Shaping a minibinder against an HMA domain protein

On an HMA domain-containing protein from Pseudomonadota, this binder covers a patch made of two helical stretches and the loops beside them. The surface is rich in threonines, with a cysteine and a proline on one side and a glutamate, a glycine and a tyrosine on the other. All structures and outcomes here come from computational prediction, with nothing measured in a laboratory.

The target's sequence: MKSLHLALAVVGTLSAFPASAAEQRINIGVGELTCPTCSYTVAAAMRGVPSVEIIDFTEGEEFGTGTYIVAFDDEATDQDMIVEAIRATGYPADIVESGDS

The starting binder, 94 residues long: MIEFLRKLAKKDLAGFFFQAEYYFVEAAKAGDYKLMREIPKLYIEVLLENFDKIEKKEKLRFLANFYFMLEEAPGMKEKYEGLYLRTKEEILNQ

In silico complex, binder last:
Amino acid sequence: MKSLHLALAVVGTLSAFPASAAEQRINIGVGELTCPTCSYTVAAAMRGVPSVEIIDFTEGEEFGTGTYIVAFDDEATDQDMIVEAIRATGYPADIVESGDS
Amino acid sequence: MIEFLRKLAKKDLAGFFFQAEYYFVEAAKAGDYKLMREIPKLYIEVLLENFDKIEKKEKLRFLANFYFMLEEAPGMKEKYEGLYLRTKEEILNQ
């Protein structure tokens, strides 16, 4: 019963848990996605930022808009680096409230 | 297709970028690696030939689209990454 914390369980907590990663999620609204490669280009720009992963993309109701859900490690990446990476490609981008409004 | 796009670039610059992007995506869906390499070559050529006619914001977008194509097309990133980076720096210094 004290050995319920087996070395195996400690080893498991050592490295196996994704929860030990400082994962953050944000929603980024992007506009002017009016070309055949636009959404792919924005996704590629974000993937150039350390630790960024694209979780989902949803087209907005207005043509040329969309929202990306992105995950990142806040020890490796600041959310502003992600937004600036998109803006540096010439697309308007803003962080939008997750689960709000 | 390349000759169509080349002629379009002379008549309708905005139309050229749109159509080149469209055909790149279609080439990628079809696994047409030859076309996936040819389109970005023409794409960057047209961007650079018309550099002074294109607004900074649009230059950045077209260059980013070019980089996306380089990442998708086998062997192209290594060949063109230097040109991409130099062009990006030139735009940002405007």

Two binder helices face the patch. From the second helix, Phe18, Glu21 and Tyr22 gather around the target's Pro36. From the fourth, Lys57 and Arg61 meet the target's Glu32 and Gly90, while Ala64, Asn65 and Phe68 lie across its threonines.

What happens with aspartate in place of the binder's Arg61? The arginine forms a salt bridge with the target's Glu32, rests against Gly90 and Tyr91, and hydrogen bonds to the backbone of Gly90. Its own backbone bonds to that of the target's Thr89.

Result: The change is predicted to weaken binding greatly, and the starting design stays. No reliable bound arrangement emerges. A short acidic side chain probably both falls short of the loop and repels Glu32.

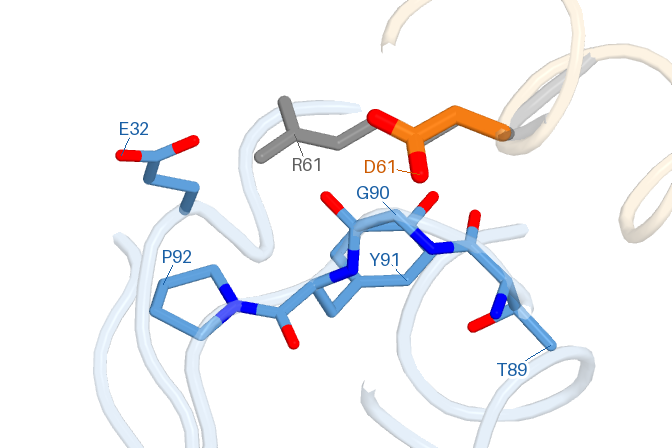
Aspartate in place of Arg61, laid onto the earlier pose near Glu32, Gly90 and Tyr91, with the old side chain gray, the new one orange and target residues blue. The close-ups each come from a single predicted structure, whose polar contacts are dashed; some don't hold up in repeat predictions, and the text doesn't count them.

How does tyrosine do in place of Phe18? This phenylalanine on the binder's second helix lies against the target's loop residues Cys35 and Pro36.

Result: The modelled interface improves, and Tyr18 is carried forward. The tyrosine keeps an aromatic ring against Pro36, a pairing that is often favorable in proteins. It shows no new hydrogen bond, so the contacts do not explain the gain.

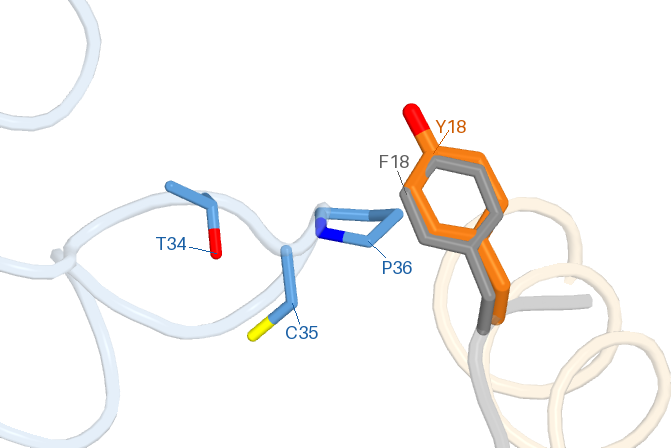
Tyrosine in place of Phe18, beside the target's Thr34, Cys35 and Pro36.

What about glycine in place of Ala64? The alanine's methyl group, on the binder's fourth helix, sits against the target's Thr89.

Result: Predicted binding is about unchanged, and Ala64 stays. Glycine gives up the Thr89 contact and only grazes the target's Thr41, which suggests that the methyl group contributes little.

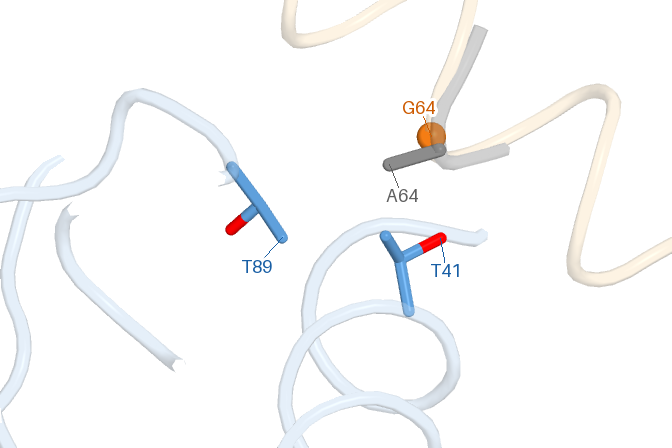
Glycine in place of Ala64, with the target's Thr41 and Thr89.

What follows from isoleucine in place of Phe68? The binder's ring spans Thr37, Tyr40 and Thr41 along one face of a target helix.

Result: This is expected to hurt badly, so Phe68 remains. The mutant cannot be placed on the target with confidence. Isoleucine is also hydrophobic, but its smaller, branched shape probably cannot cover what a flat ring does.

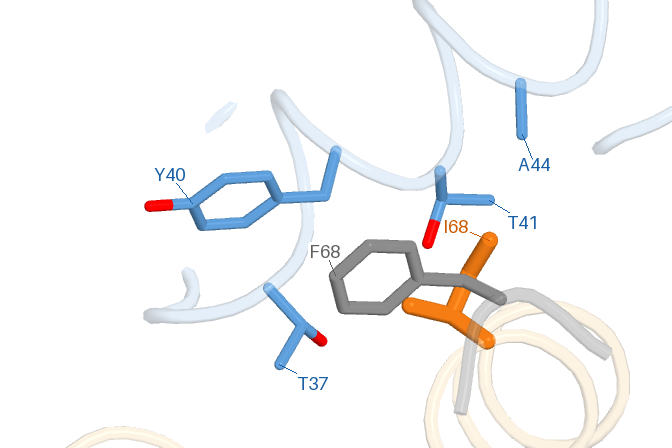
Isoleucine in place of Phe68, facing the target's Thr37, Tyr40 and Thr41.

How does the binder fare with tyrosine in place of Glu21? The glutamate fits against the target's Cys35, Pro36 and Thr37, where a loop turns into a helix.

Result: The change is predicted to destabilize the complex severely and is dropped. There is no dependable pose to inspect. The start of a helix exposes backbone NH groups and often suits a negative charge, so a bulky neutral ring may lose that attraction while crowding the site.

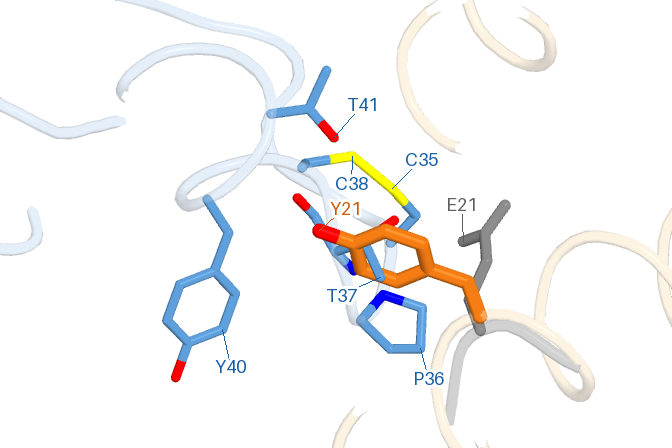
Tyrosine in place of Glu21, laid onto the earlier pose by the target's Cys35, Pro36 and Thr37.

What does lysine do in place of Tyr18? In the best design so far, this tyrosine leans on the target's Pro36.

Result: The modelled interface deteriorates sharply, and Tyr18 is kept. The binder's position becomes uncertain. Phenylalanine and tyrosine both offer the proline a flat face, which a flexible, charged lysine presumably cannot match.

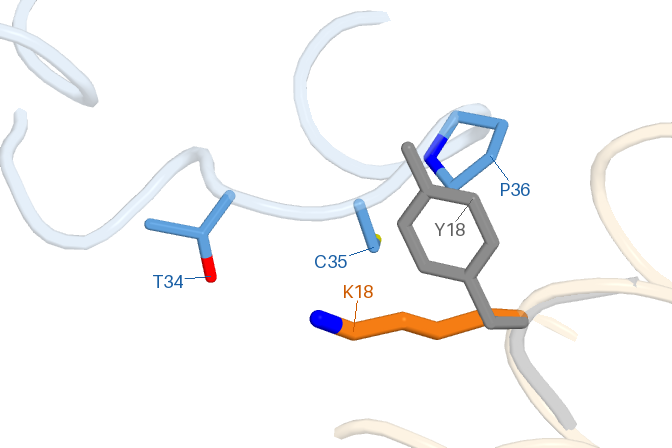
Lysine in place of Tyr18, near the target's Cys35 and Pro36.

What about glutamate in place of the binder's Arg61? The arginine still pairs with the target's Glu32, touches Gly90 and Tyr91, and bonds to the Gly90 backbone.

Result: This mutant is predicted to impair binding greatly and is set aside, with no trustworthy pose. Glutamate reaches farther than aspartate yet also fares poorly, which points to negative charge beside Glu32 as the shared problem.

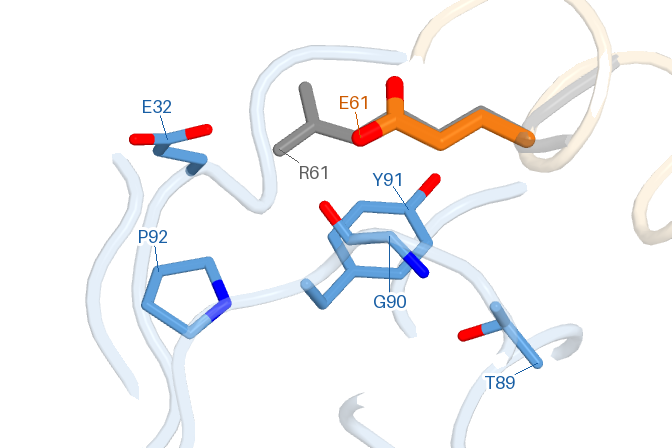
Glutamate in place of Arg61, overlaid on the earlier pose with the target's Glu32, Gly90 and Tyr91.

What comes of tyrosine in place of Asn65? From the binder's fourth helix, the asparagine hydrogen bonds to the target's Thr37 and Thr41.

Result: The change is expected to hurt a great deal, and Asn65 stays. The prediction settles on no convincing complex. Tyrosine may simply be too long for this central position.

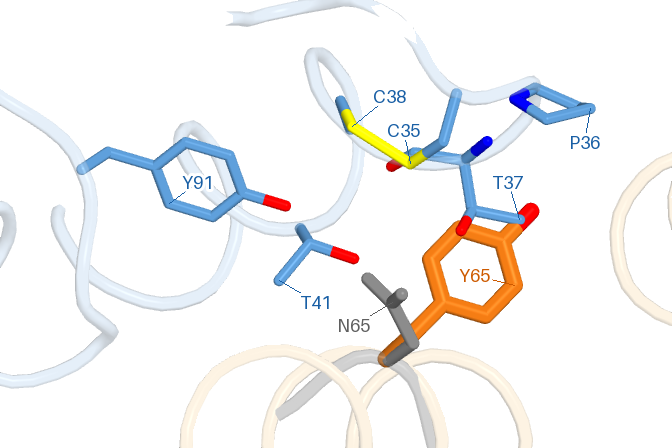
Tyrosine in place of Asn65, laid onto the earlier pose among the target's Thr37, Thr41 and Tyr91.

How does asparagine do in place of the binder's Glu21? It is shorter and uncharged compared with the glutamate, which touches the target's Cys35, Pro36 and Thr37.

Result: It is predicted to weaken binding substantially, so Glu21 remains. Asparagine still touches Pro36 and Thr37 and even hydrogen bonds to Thr37, but it loses Cys35. The added bond apparently cannot make up for the missing reach or charge.

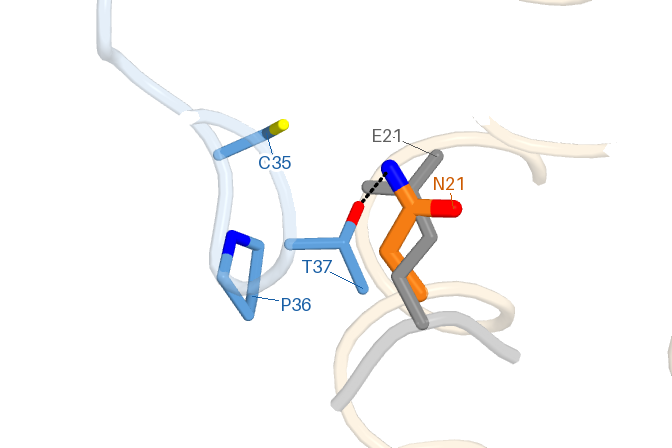
Asparagine in place of Glu21, beside the target's Cys35, Pro36 and Thr37.

And aspartate in place of Glu21? This keeps the charge that the binder holds against the target's Cys35, Pro36 and Thr37, on a side chain one carbon shorter.

Result: The modelled interface deteriorates greatly, and the change is left behind. No reliable pose is found. Charge alone seems insufficient, and glutamate's length is probably needed to put it in position.

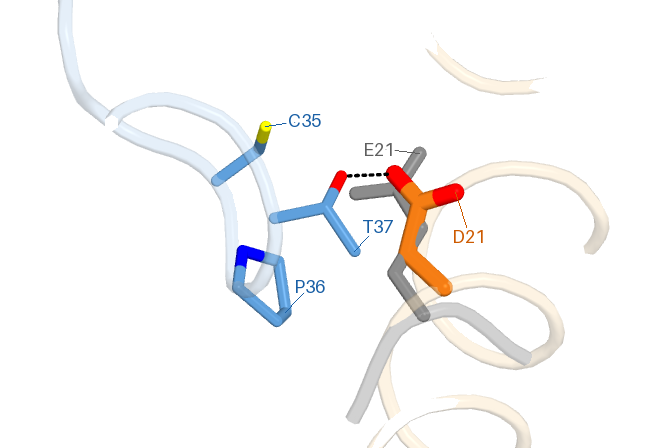
Aspartate in place of Glu21, with the target's Cys35, Pro36 and Thr37.

What happens with methionine in place of Glu71? This residue of the binder's fourth helix sits at the rim of the interface, just brushing the target's Ala44.

Result: The change is predicted to destabilize the complex severely, leaving its arrangement in doubt, and Glu71 is kept. So faint a contact does not explain so large a loss, though a longer-range effect of charge is possible.

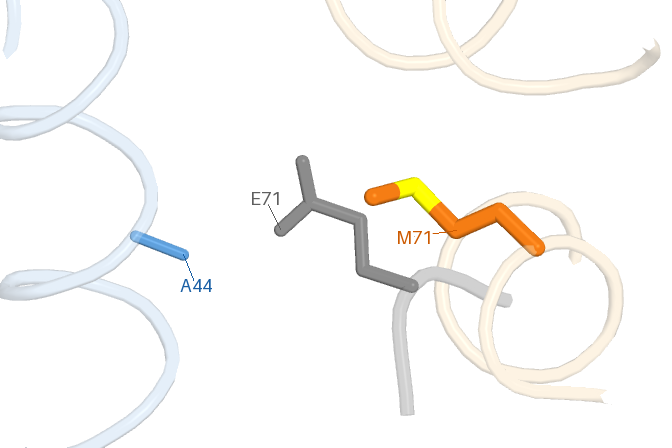
Methionine in place of Glu71, overlaid on the earlier pose near the target's Ala44.

What about histidine in place of the binder's Phe68? One ring replaces another over the target's Thr37, Tyr40 and Thr41.

Result: This is predicted to impair binding heavily, and Phe68 stays. The mutant has no well-defined place on the target. Histidine is smaller and more polar, so together with isoleucine it suggests that this spot needs a side chain both broad and nonpolar.

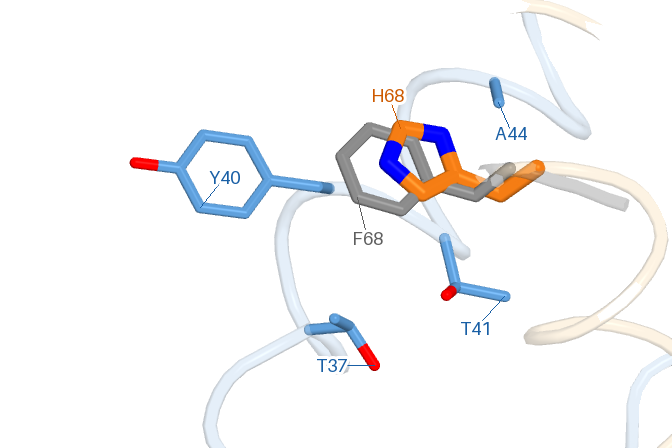
Histidine in place of Phe68, facing the target's Thr37, Tyr40 and Thr41.

How does tryptophan fare in place of the binder's Glu21? It puts a double ring where the glutamate meets the target's Cys35, Pro36 and Thr37.

Result: The change is expected to hurt severely and is not kept. It yields no credible bound structure. With larger and smaller replacements all faring poorly, glutamate's combination of length and charge looks important.

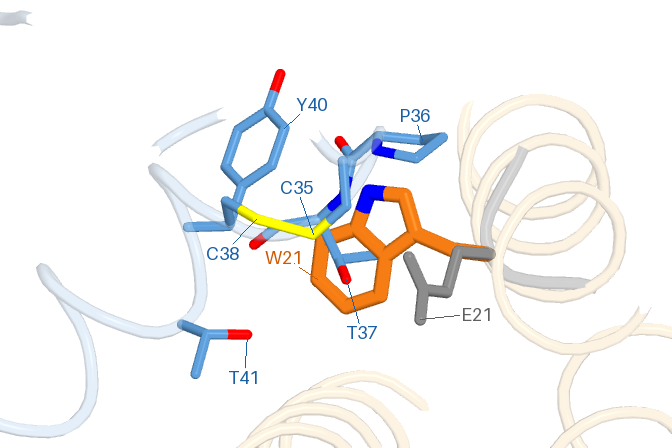
Tryptophan in place of Glu21, laid onto the earlier pose by the target's Cys35, Pro36 and Thr37.

What does glutamine do in place of the binder's Arg61? A neutral amide replaces the side chain that forms a salt bridge with the target's Glu32 and lies along Gly90 and Tyr91.

Result: The change is predicted to strengthen binding greatly, and Gln61 joins Tyr18 in the best design so far. Glutamine hydrogen bonds to Glu32 and the Gly90 backbone, stays against Gly90 and Tyr91, and has a backbone-to-backbone bond with the target's Thr89. The binder's Leu60 now touches Gly90 too. The compact amide may let the helix settle closer to the loop, and unlike aspartate or glutamate it can donate hydrogen bonds without repelling Glu32.

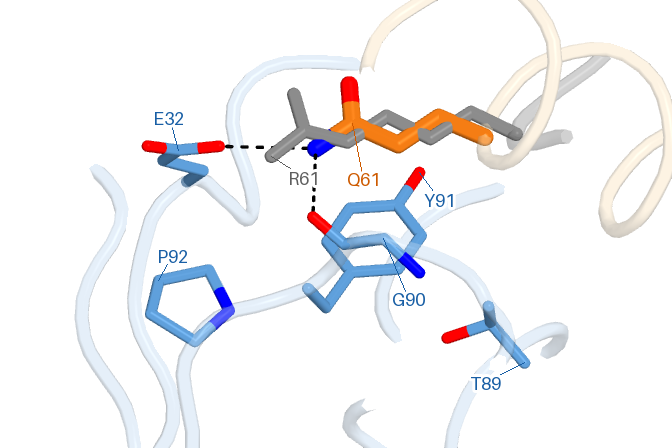
Glutamine in place of Arg61, with the target's Glu32, Thr89, Gly90 and Tyr91.

What follows from arginine in place of the binder's Glu71? This reverses the charge of a residue that only skims the target's Ala44.

Result: The modelled interface deteriorates drastically, with no dependable pose, and Glu71 remains. Direct contacts again offer no explanation. Methionine and arginine both remove a negative charge, so attraction to the target's nearby Arg47 could be involved, although no salt bridge is seen.

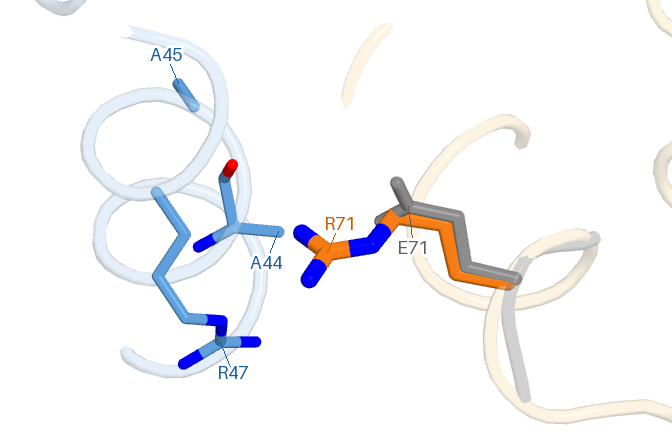
Arginine in place of Glu71, overlaid on the earlier pose near the target's Ala44, Ala45 and Arg47.

How does histidine do in place of Asn65? In the best design so far, the asparagine hydrogen bonds to the target's Thr37 and Thr41 and rests against the latter.

Result: The change is predicted to stabilize the complex and is kept. Histidine stays against Thr41 and trades the threonine bonds for one to the target's Tyr91. Meanwhile the binder's Glu21 gains hydrogen bonds to the side chain and backbone of Thr37. This small polar ring probably reaches Tyr91 while fitting where tyrosine could not, though tyrosine was tried before Gln61 was present.

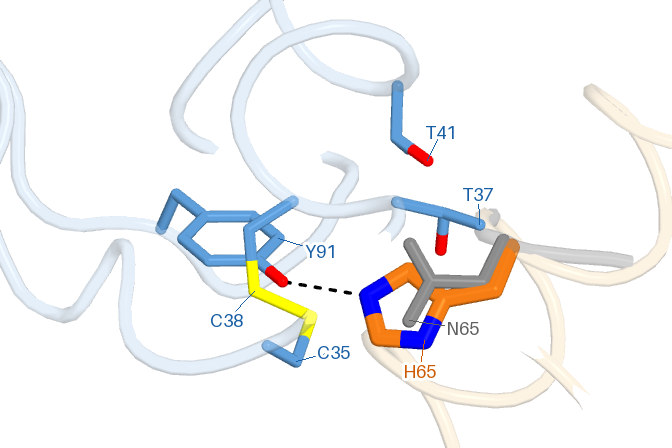
Histidine in place of Asn65, among the target's Thr37, Thr41 and Tyr91.

The best design overall carries Tyr18, Gln61 and His65. Its interface is modelled with confidence, and it is predicted to bind far better than the starting design.

Its sequence: MIEFLRKLAKKDLAGFFYQAEYYFVEAAKAGDYKLMREIPKLYIEVLLENFDKIEKKEKLQFLAHFYFMLEEAPGMKEKYEGLYLRTKEEILNQ

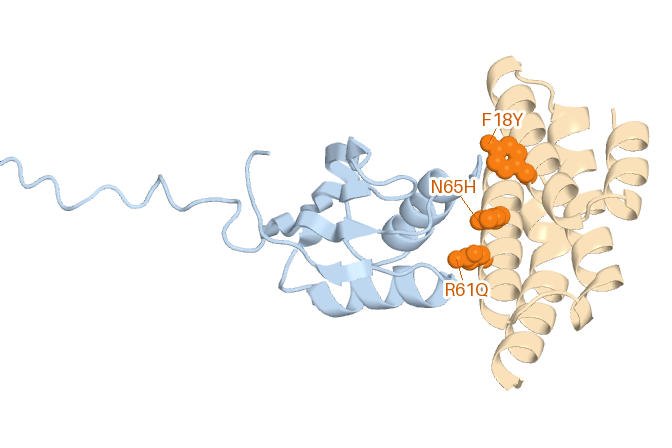
The whole final complex, with the target pale blue, the binder pale orange and the side chains of Tyr18, Gln61 and His65 as orange spheres.

On the binder's second helix, the predictions favor an aromatic ring at position 18 against the target's Pro36, with tyrosine ahead of phenylalanine, and glutamate at 21 reaching the start of the target helix at Thr37. On the fourth, they favor glutamine at 61 to bond with the target's Glu32 and Gly90, histidine at 65 between its Thr41 and Tyr91, and phenylalanine at 68 over its Thr37, Tyr40 and Thr41. Glutamate is also preferred at 71, for reasons the contacts leave open, while 64 accepts alanine or glycine. The binder's Tyr22 and Lys57 make contacts too, but their importance is untested.

The predictions argue against lysine at 18, shorter or aromatic side chains at 21, an acid at 61, tyrosine at 65, isoleucine or histidine at 68, and methionine or arginine at 71. Overall, they favor rings over the target's proline and helix face, combined with polar side chains of just the length needed to reach its hydrogen-bonding groups.